Interviewer: The target is the DNA-directed RNA polymerase RBP11-like dimerisation domain-containing protein.

Its sequence is: MTMNNDELREEFPRLKRVNEYQVSIGNEDHTLMNILRYSINKKCEDVEYCGYTIPHPSEQISLFNVQFRESYKQNSENVYAALIEGLEGVEMIGKRLLEEIENFNK

The starting minibinder is: SEDAAIDEVERRMLRIIEALAEEIEAAEEELDDDDDDDIGKAKLRIMRIILGILLSVFELKRLIRKLKKKKDDDDDDDQ

Folding the sequences together gives this model.
Amino acid sequence: MTMNNDELREEFPRLKRVNEYQVSIGNEDHTLMNILRYSINKKCEDVEYCGYTIPHPSEQISLFNVQFRESYKQNSENVYAALIEGLEGVEMIGKRLLEEIENFNK
Amino acid sequence: SEDAAIDEVERRMLRIIEALAEEIEAAEEELDDDDDDDIGKAKLRIMRIILGILLSVFELKRLIRKLKKKKDDDDDDDQ
Repeated sequence: MTMNNDELREEFPRLKRVNEYQVSIGNEDHTLMNILRYSINKKCEDVEYCGYTIPHPSEQISLFNVQFRESYKQNSENVYAALIEGLEGVEMIGKRLLEEIENFNK
Repeated sequence: SEDAAIDEVERRMLRIIEALAEEIEAAEEELDDDDDDDIGKAKLRIMRIILGILLSVFELKRLIRKLKKKKDDDDDDDQ
């Protein structure tokens, strides 16, 4: 009857919808969350506020908020789109850093 | 199609991740903790951080797509 850790991980998904403007993201800390927040604020013109909290200092669960401007529909579908666009921006930053590292020779 | 475009983007990202992982593995074989090459050690540490970020981004994008599909199922009870 005892489930292994992998099965328990699947029952508690790393990414969960909380409401129309918020998701929870597990197994992440300030590193990715700060970069993602920055990326969304820079790339998503329809976003008025983007921020996150880690409610329990020792936990690895972030509550990530995306609020859109009044003229833009606030729903989870648009939050997911903003998250995707933001994550694509983080990919660009990562690729850019790799290029700079390769070019950084003595 | 949209599914084909998503698959192409994922495949390109996987190639970047795989290339970075191979470069890290090669660097780890050439460096150890006792080496004097501080620049090489710093580059290796930064590459590991970038790899972790890219892997997390890859997984989160896939999870978001699953979440979008699950929300559609929940909202569409009546069919």

Designer: Every structure and binding effect here is a computed prediction, and none has been measured.

Interviewer: In the binder, Leu54 rests against target Glu91, and Lys71 sits near the like-charged target Arg17. Would L54H+K71W strengthen the grip?

Designer: No, the predicted grip is far weaker, and no reliable bound arrangement emerges. Histidine may be too polar to replace that leucine, but the two changes can't be separated. The starting design stays.

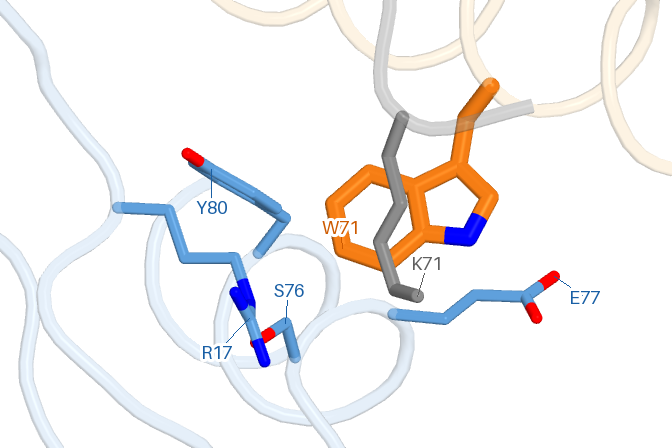
K71W near target Arg17 and Tyr80, with the old side chain gray, the new one orange and target residues blue. These views use one predicted model apiece and draw its polar contacts as dashes; only those that persist from model to model count as bonds in the text.

Interviewer: Binder Met47 has no lasting contact, while Leu54 touches target Glu91. M47R+L54W: keep or toss?

Designer: Keep; predicted binding improves, making this the best design so far. Trp54 covers target Glu91, Gly94, Lys95 and Leu98 and hydrogen-bonds to the Glu91 backbone. Glycine has no side chain, which probably leaves room for the broad ring. Arg47 reaches target Ile101, and binder Lys43 gains backbone hydrogen bonds to target Ile101 and Phe104. Either change could be responsible.

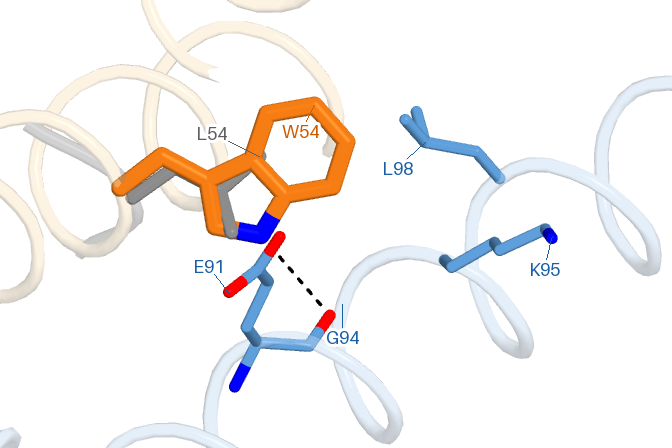
L54W beside target Glu91, Gly94, Lys95 and Leu98.

Interviewer: Binder Arg47 now touches target Ile101, Ile50 meets Gly94 and Leu98, Leu67 meets Leu15 and Tyr80, and Lys68 meets Tyr80. Would you expect R47A+I50L+L67R+K68A to bind less well?

Designer: Yes, much weaker binding is expected, with no dependable pose. The alanines remove packing surface and Arg67 brings charge to a greasy patch, so several causes are plausible.

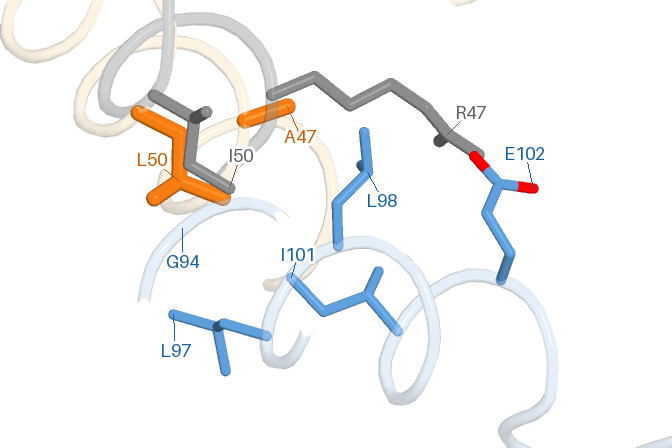
I50L and R47A near target Gly94, Leu98 and Ile101.

Interviewer: R47Y+I50V+E59D+K71F alters the same contacts at binder positions 47 and 50, Glu59's salt bridge to target Arg14, and the now unengaged Lys71. How should it rank?

Designer: Below the best design so far in predicted binding. Tyr47 touches target Leu98 instead of Ile101, and binder Lys43 loses its backbone hydrogen bonds. Val50 keeps its partners, Asp59 keeps the salt bridge and Phe71 finds nothing. The loosening around Lys43 may be the cost.

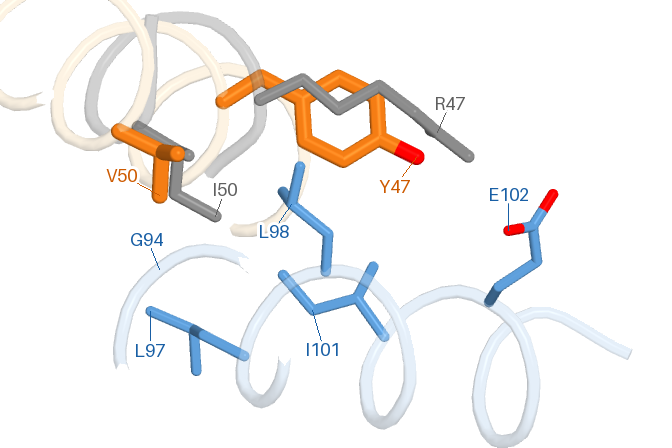
I50V and R47Y near target Gly94, Leu98 and Ile101.

Interviewer: Binder Lys43 holds target Ile101 and Phe104, Ile46 touches Ile101, and Ile50 touches Gly94 and Leu98. Ile64 sits among target Leu15, Tyr80, Leu83 and Ile84. What happens with K43M+I46G+I50D+I64F?

Designer: Predicted binding falls sharply, and no convincing complex forms. Methionine can't supply lysine's side-chain hydrogen bonds, glycine destabilises helices, and aspartate would put charge against a hydrophobic surface. Any could contribute.

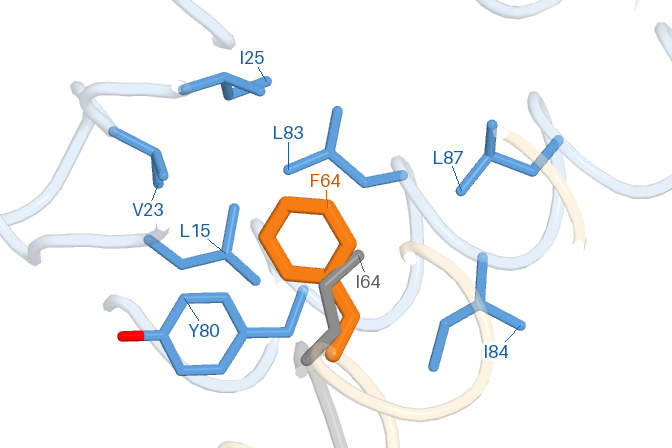
I64F among target Leu15, Tyr80, Leu83 and Ile84.

Interviewer: Binder Asp37 pairs with target Lys106, Arg47 touches Ile101, Ile64 fills that hydrophobic cluster, and Gln79 is free. Could D37Y+R47L+I64W+Q79D tighten the hold?

Designer: No, the modelled hold is far looser, with no trustworthy placement. Tryptophan may be too large for the cluster, though Asp37's salt bridge is also sacrificed.

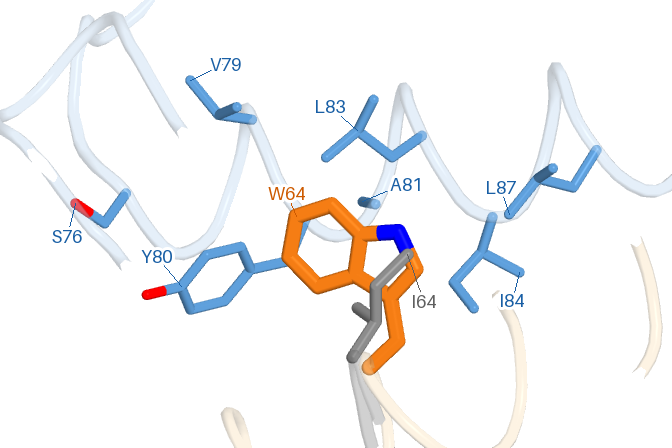
I64W near target Tyr80, Leu83 and Ile84, with the variant laid onto the earlier design's pose.

Interviewer: Binder Ile46 touches target Ile101, Ile50 meets Gly94 and Leu98, Leu60 meets Ile25 and Leu87, and Leu67 meets Leu15 and Tyr80. Would I46L+I50M+L60A+L67Y strengthen the grip?

Designer: No, it is predicted to weaken greatly, leaving the pose unresolved. Ala60 could leave a hollow while the other changes reshape the packing. Staying broadly hydrophobic seems insufficient.

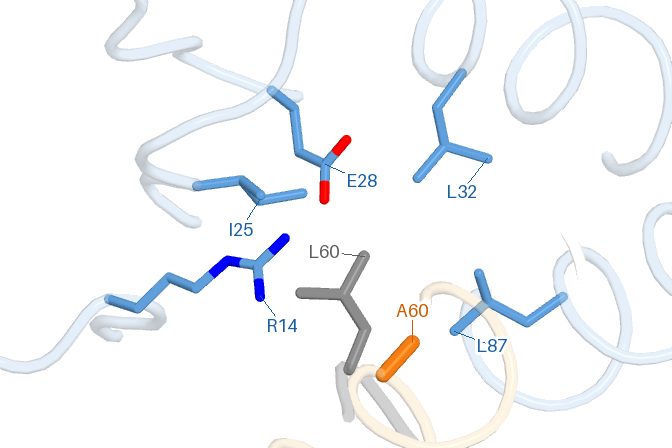
L60A near target Ile25 and Leu87, with the variant laid onto the earlier design's pose.

Interviewer: Binder Leu67 lies against target Leu15 and Tyr80, and Asp72 has no regular partner. L67M+D72R: keep or toss?

Designer: Either, since predicted binding is about the same, so the changes aren't carried forward. Met67 keeps both partners and adds target Lys16 and Arg17, while Arg72 stays free. Flexible, nonpolar methionine seems a fair substitute, but touching more residues brings no clear gain.

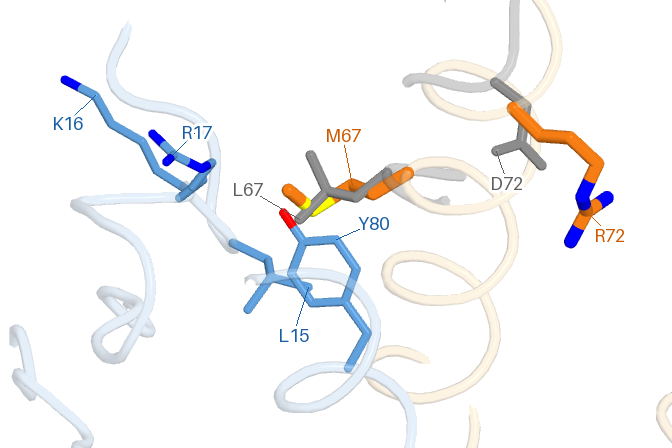
L67M and D72R, shown with target Leu15, Lys16, Arg17 and Tyr80.

Interviewer: Binder Lys43 hydrogen-bonds to the backbone of target Ile101 and Phe104, and Ile53 touches target Thr31. Would you expect K43R+I53Y to bind less well?

Designer: Yes, weaker binding is predicted. Arg43 touches target Ile101 and Asn105 but loses the hydrogen bonds, while Tyr53 spreads over Thr31, Leu32 and Ile35. Lysine's compact tip may suit the backbone oxygens at this helix end better, although the tyrosine could also be at fault.

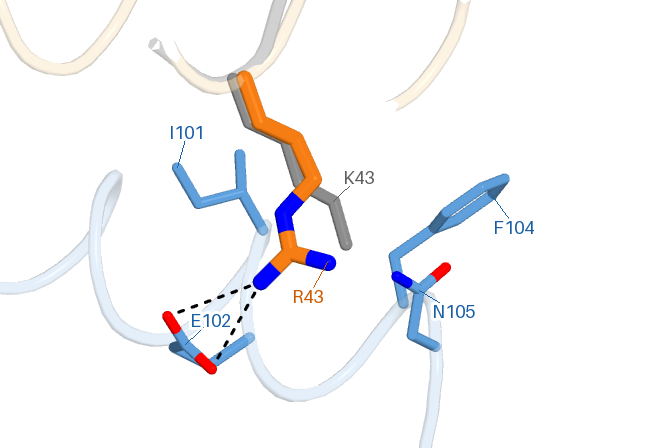
K43R beside target Ile101, Phe104 and Asn105.

Interviewer: Binder Ile50 meets target Gly94 and Leu98, and Ser56 hydrogen-bonds to Glu28. Lys61 lies along target Ile84, Leu87 and Glu88 and pairs with Glu91, while Leu63 touches Arg14 and Leu15. Where does I50V+S56R+K61R+L63A rank?

Designer: Higher in predicted binding, so it becomes the best design so far. Val50 adds target Leu97, and Ala63 retains Leu15. Arg56 gives up the hydrogen bond and leans on target Leu32, despite the positive Arg14 nearby. Arg61 pairs with target Glu88, and binder Arg12 takes over Glu91. Matching both glutamates with arginines may help, but no change is isolated.

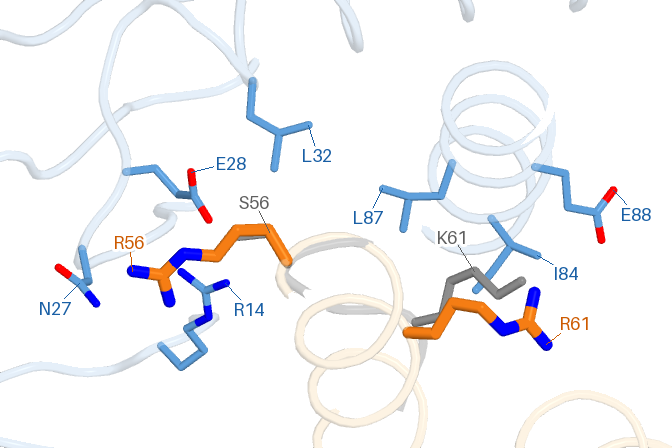
K61R and S56R near target Arg14, Glu28, Leu32 and Glu88.

Interviewer: Besides Arg12's new salt bridge, binder Ile39 touches target Phe104, Val50 meets Gly94, Leu97 and Leu98, and Val57 meets Leu87 and Val90. What does R12K+I39N+V50L+V57I do to binding?

Designer: It is expected to drop steeply, and no credible docking remains. Enlarging both valines may crowd closely fitted helices, while asparagine is a poor partner for phenylalanine.

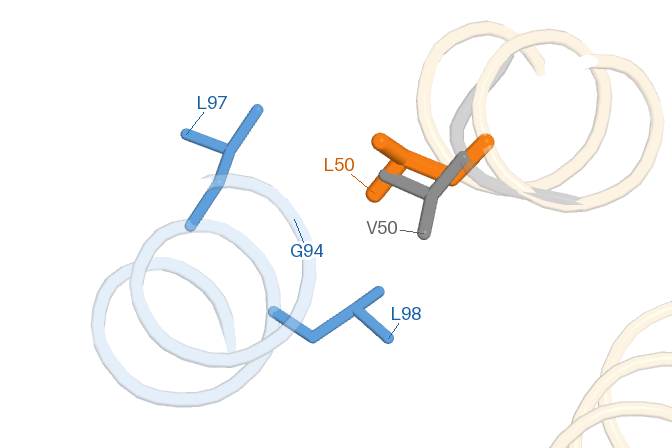
V50L against target Gly94, Leu97 and Leu98.

Interviewer: Binder Ile64 nestles among target Leu15, Tyr80, Leu83 and Ile84, and Lys68 lies on Tyr80. Could I64G+K68I give a tighter hold?

Designer: No, a much looser one is predicted, without a settled pose. Glycine would empty the cluster and make the helix floppier, which is my main suspicion, though Ile68 may contribute.

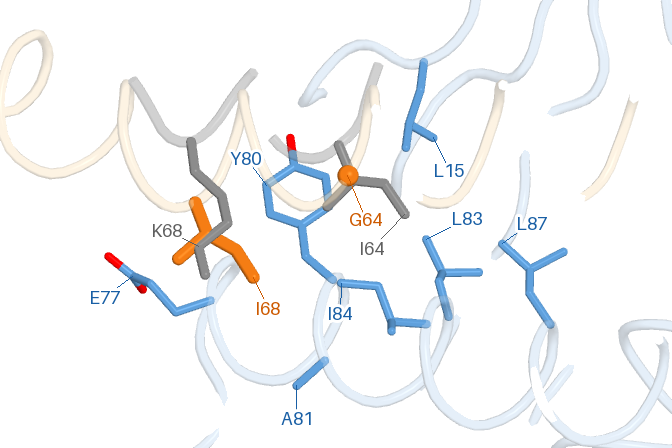
I64G and K68I near target Leu15, Tyr80, Leu83 and Ile84.

Interviewer: Binder Leu20 touches target Leu98, Arg56 touches Leu32 near Arg14, Leu60 meets Arg14 and Leu87, and Lys66 is free. Would L20F+R56Q+L60M+K66I improve the grip?

Designer: No, the computed grip is far weaker. Phe20 and Gln56 keep their leucine partners and Ile66 stays free, but Met60 leaves target Arg14. Binder Glu59 and Arg12 lose their salt bridges, and Arg61 leaves target Ile84 while gaining Glu91. Disruption around Arg14 may outweigh relieving the repulsion there.

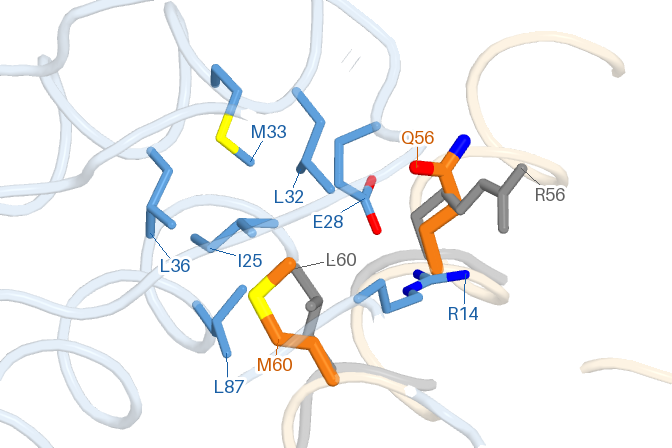
L60M and R56Q near target Arg14, Leu32 and Leu87.

Interviewer: Binder Met13 only grazes target Glu91, and Asp72 is unengaged. M13A+D72R: keep or toss?

Designer: Toss; predicted binding worsens. Neither new residue holds the target, and binder Arg61 switches from target Glu88 to Glu91, losing Ile84. D72R appeared harmless earlier, so Met13 may be supporting its neighbours indirectly.

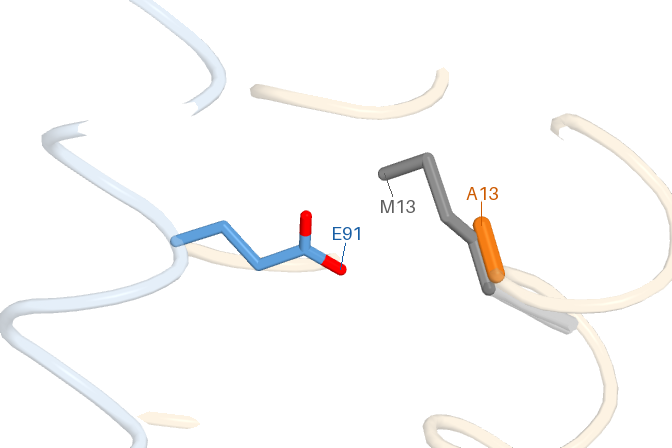
M13A near target Glu91.

Interviewer: Binder Lys43 and Ile46 meet target Ile101, with Lys43 also holding Phe104. Trp54 covers the patch around target Gly94, and Leu67 touches Leu15, Lys16 and Tyr80. Should we expect K43L+I46L+W54L+L67E to bind less well?

Designer: Yes, far less well, and the prediction finds no clear binding mode. Leucines can't make the hydrogen bonds of Lys43 or Trp54, and Glu67 puts charge on a hydrophobic contact. Those costs probably accumulate.

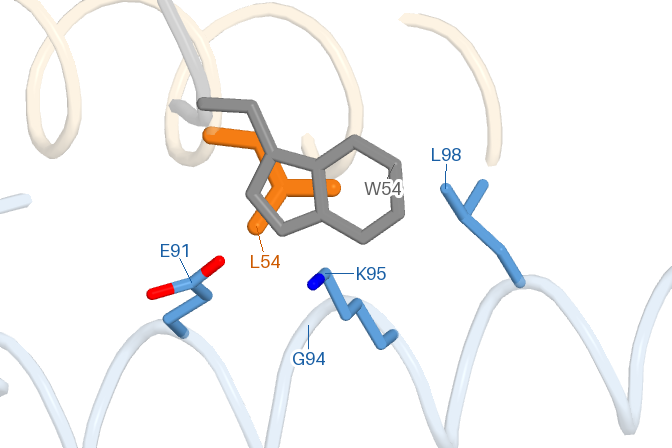
W54L beside target Glu91, Gly94, Lys95 and Leu98.

Interviewer: Binder Ile39 rests on target Phe104, and Asp72 still has no partner. How should I39V+D72R rank?

Designer: Level with the best design so far in predicted binding, so neither change is adopted. Val39 keeps target Phe104 and also touches Lys106, while Arg72 remains free. This edge position seems to accept a smaller nonpolar side chain.

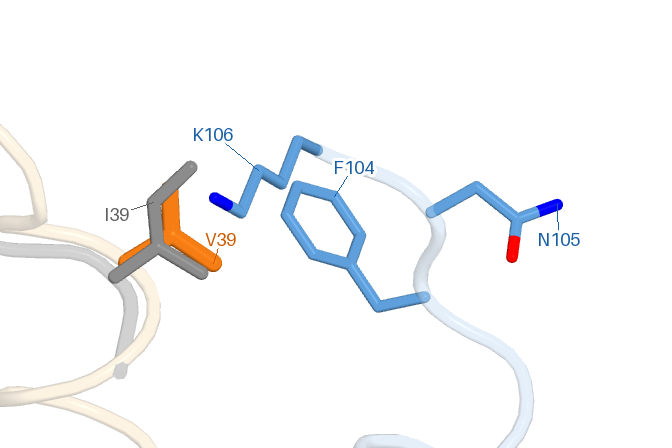
I39V beside target Phe104, Asn105 and Lys106.

Interviewer: Binder Lys43 binds the target's helix end, and Arg47 now lies over Leu98 and Ile101 and pairs with Glu102. Ala63 touches target Leu15, and Ile64 occupies its cluster. What happens with K43E+R47E+A63G+I64K?

Designer: Modelled binding collapses, with the binder's placement left uncertain. The glutamates would face backbone oxygens and target Glu102, both unfavourable, and Lys64 would bury a charge. The blame can't be divided.

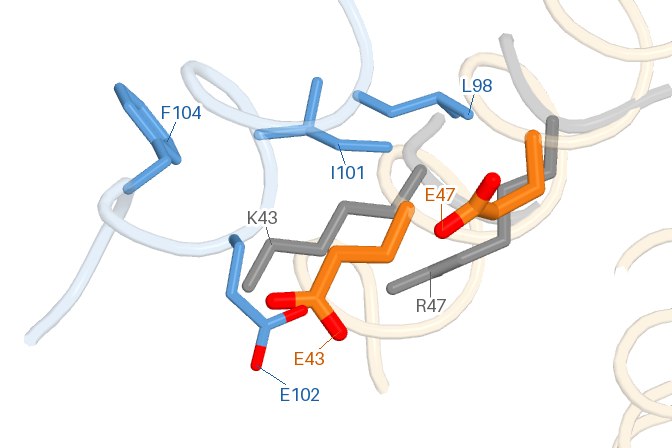
K43E and R47E near target Ile101, Glu102 and Phe104, with the variant laid onto the earlier design's pose.

Interviewer: Binder Ile16 brushes target Glu91, Val50 and Trp54 flank Gly94, with Trp54 hydrogen-bonded to the Glu91 backbone, and Lys71 is free. Could I16F+V50I+W54F+K71E tighten the hold?

Designer: No, the predicted hold is looser. Phe16 gains target Lys95 and Leu98, Glu71 hydrogen-bonds to Tyr80, and Ile50 keeps its partners. Phe54 covers the same patch but lacks tryptophan's ring NH and its hydrogen bond. Binder Arg12 also loses target Glu91, and Arg47 loses Ile101. These losses may outweigh the additions.

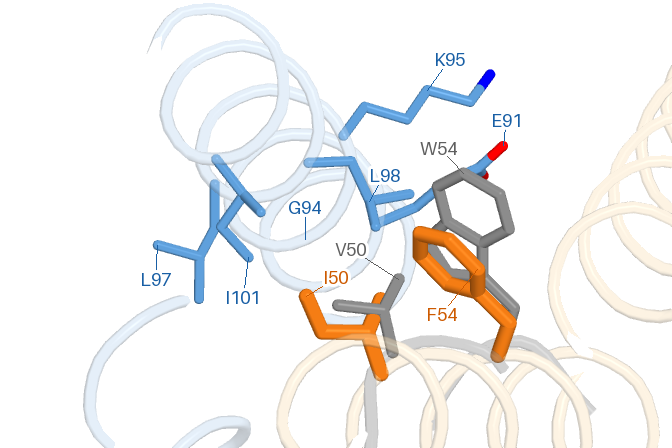
W54F and V50I near target Glu91, Gly94, Leu97 and Leu98.

Interviewer: Binder Met13 skims target Glu91, and Lys41 makes no persistent contact. Would M13A+K41E strengthen the grip?

Designer: No, it is predicted to weaken greatly. Neither new residue engages, binder Arg61 again trades target Glu88 and Ile84 for Glu91, and binder Asp75 approaches the like-charged target Glu77. The repeated shift points toward M13A, but the contacts don't fully explain so large a drop.

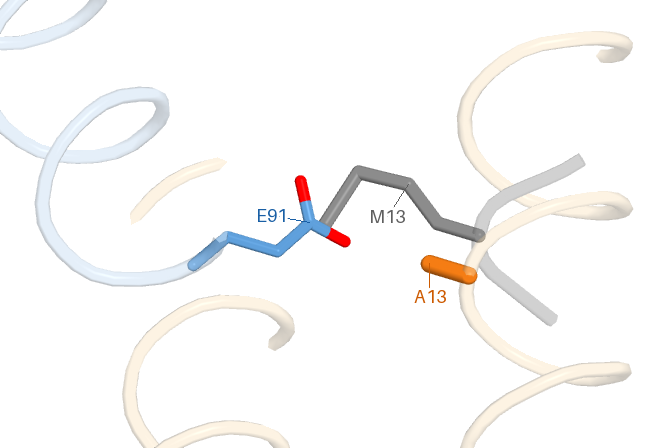
M13A with target Glu91.

Interviewer: Which design comes out best overall?

Designer: The one carrying M47R+I50V+L54W+S56R+K61R+L63A. It is predicted to bind far better than the start, with a confidently modelled interface.

Its sequence is: SEDAAIDEVERRMLRIIEALAEEIEAAEEELDDDDDDDIGKAKLRIRRIVLGIWLRVFELRRAIRKLKKKKDDDDDDDQ

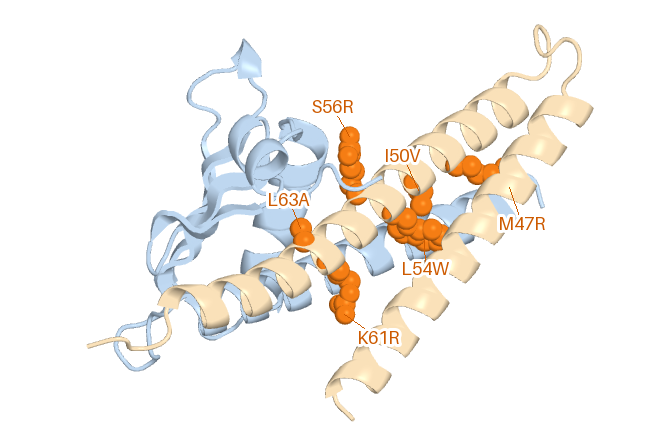
The final complex, with the target pale blue, the binder pale orange and side chains that differ from the start as orange spheres.

Interviewer: What does this target want from a binder?

Designer: The predictions favor a long helix with a closely fitted hydrophobic face, though most evidence comes from combined changes. Binder Trp54 covers the space over target Gly94 and bonds to the Glu91 backbone, with valine or isoleucine beside it at position 50. Val57 and Leu60 meet target Leu87, Ile64 fills the cluster around Leu15 and Tyr80, and leucine or methionine suits position 67.

Around that face, they favor binder Lys43 at the target's helix end, Arg12, Arg61 and Arg47 opposite target Glu91, Glu88 and Glu102, and Glu59 opposite Arg14. Met13 seems worth keeping despite its faint contact.

They disfavor variants that put glycine, charge or aromatic bulk at position 64, remove the hydrogen bonds at 43 or 54, or turn the positive rim acidic. Extra contacts alone don't reliably improve predicted binding.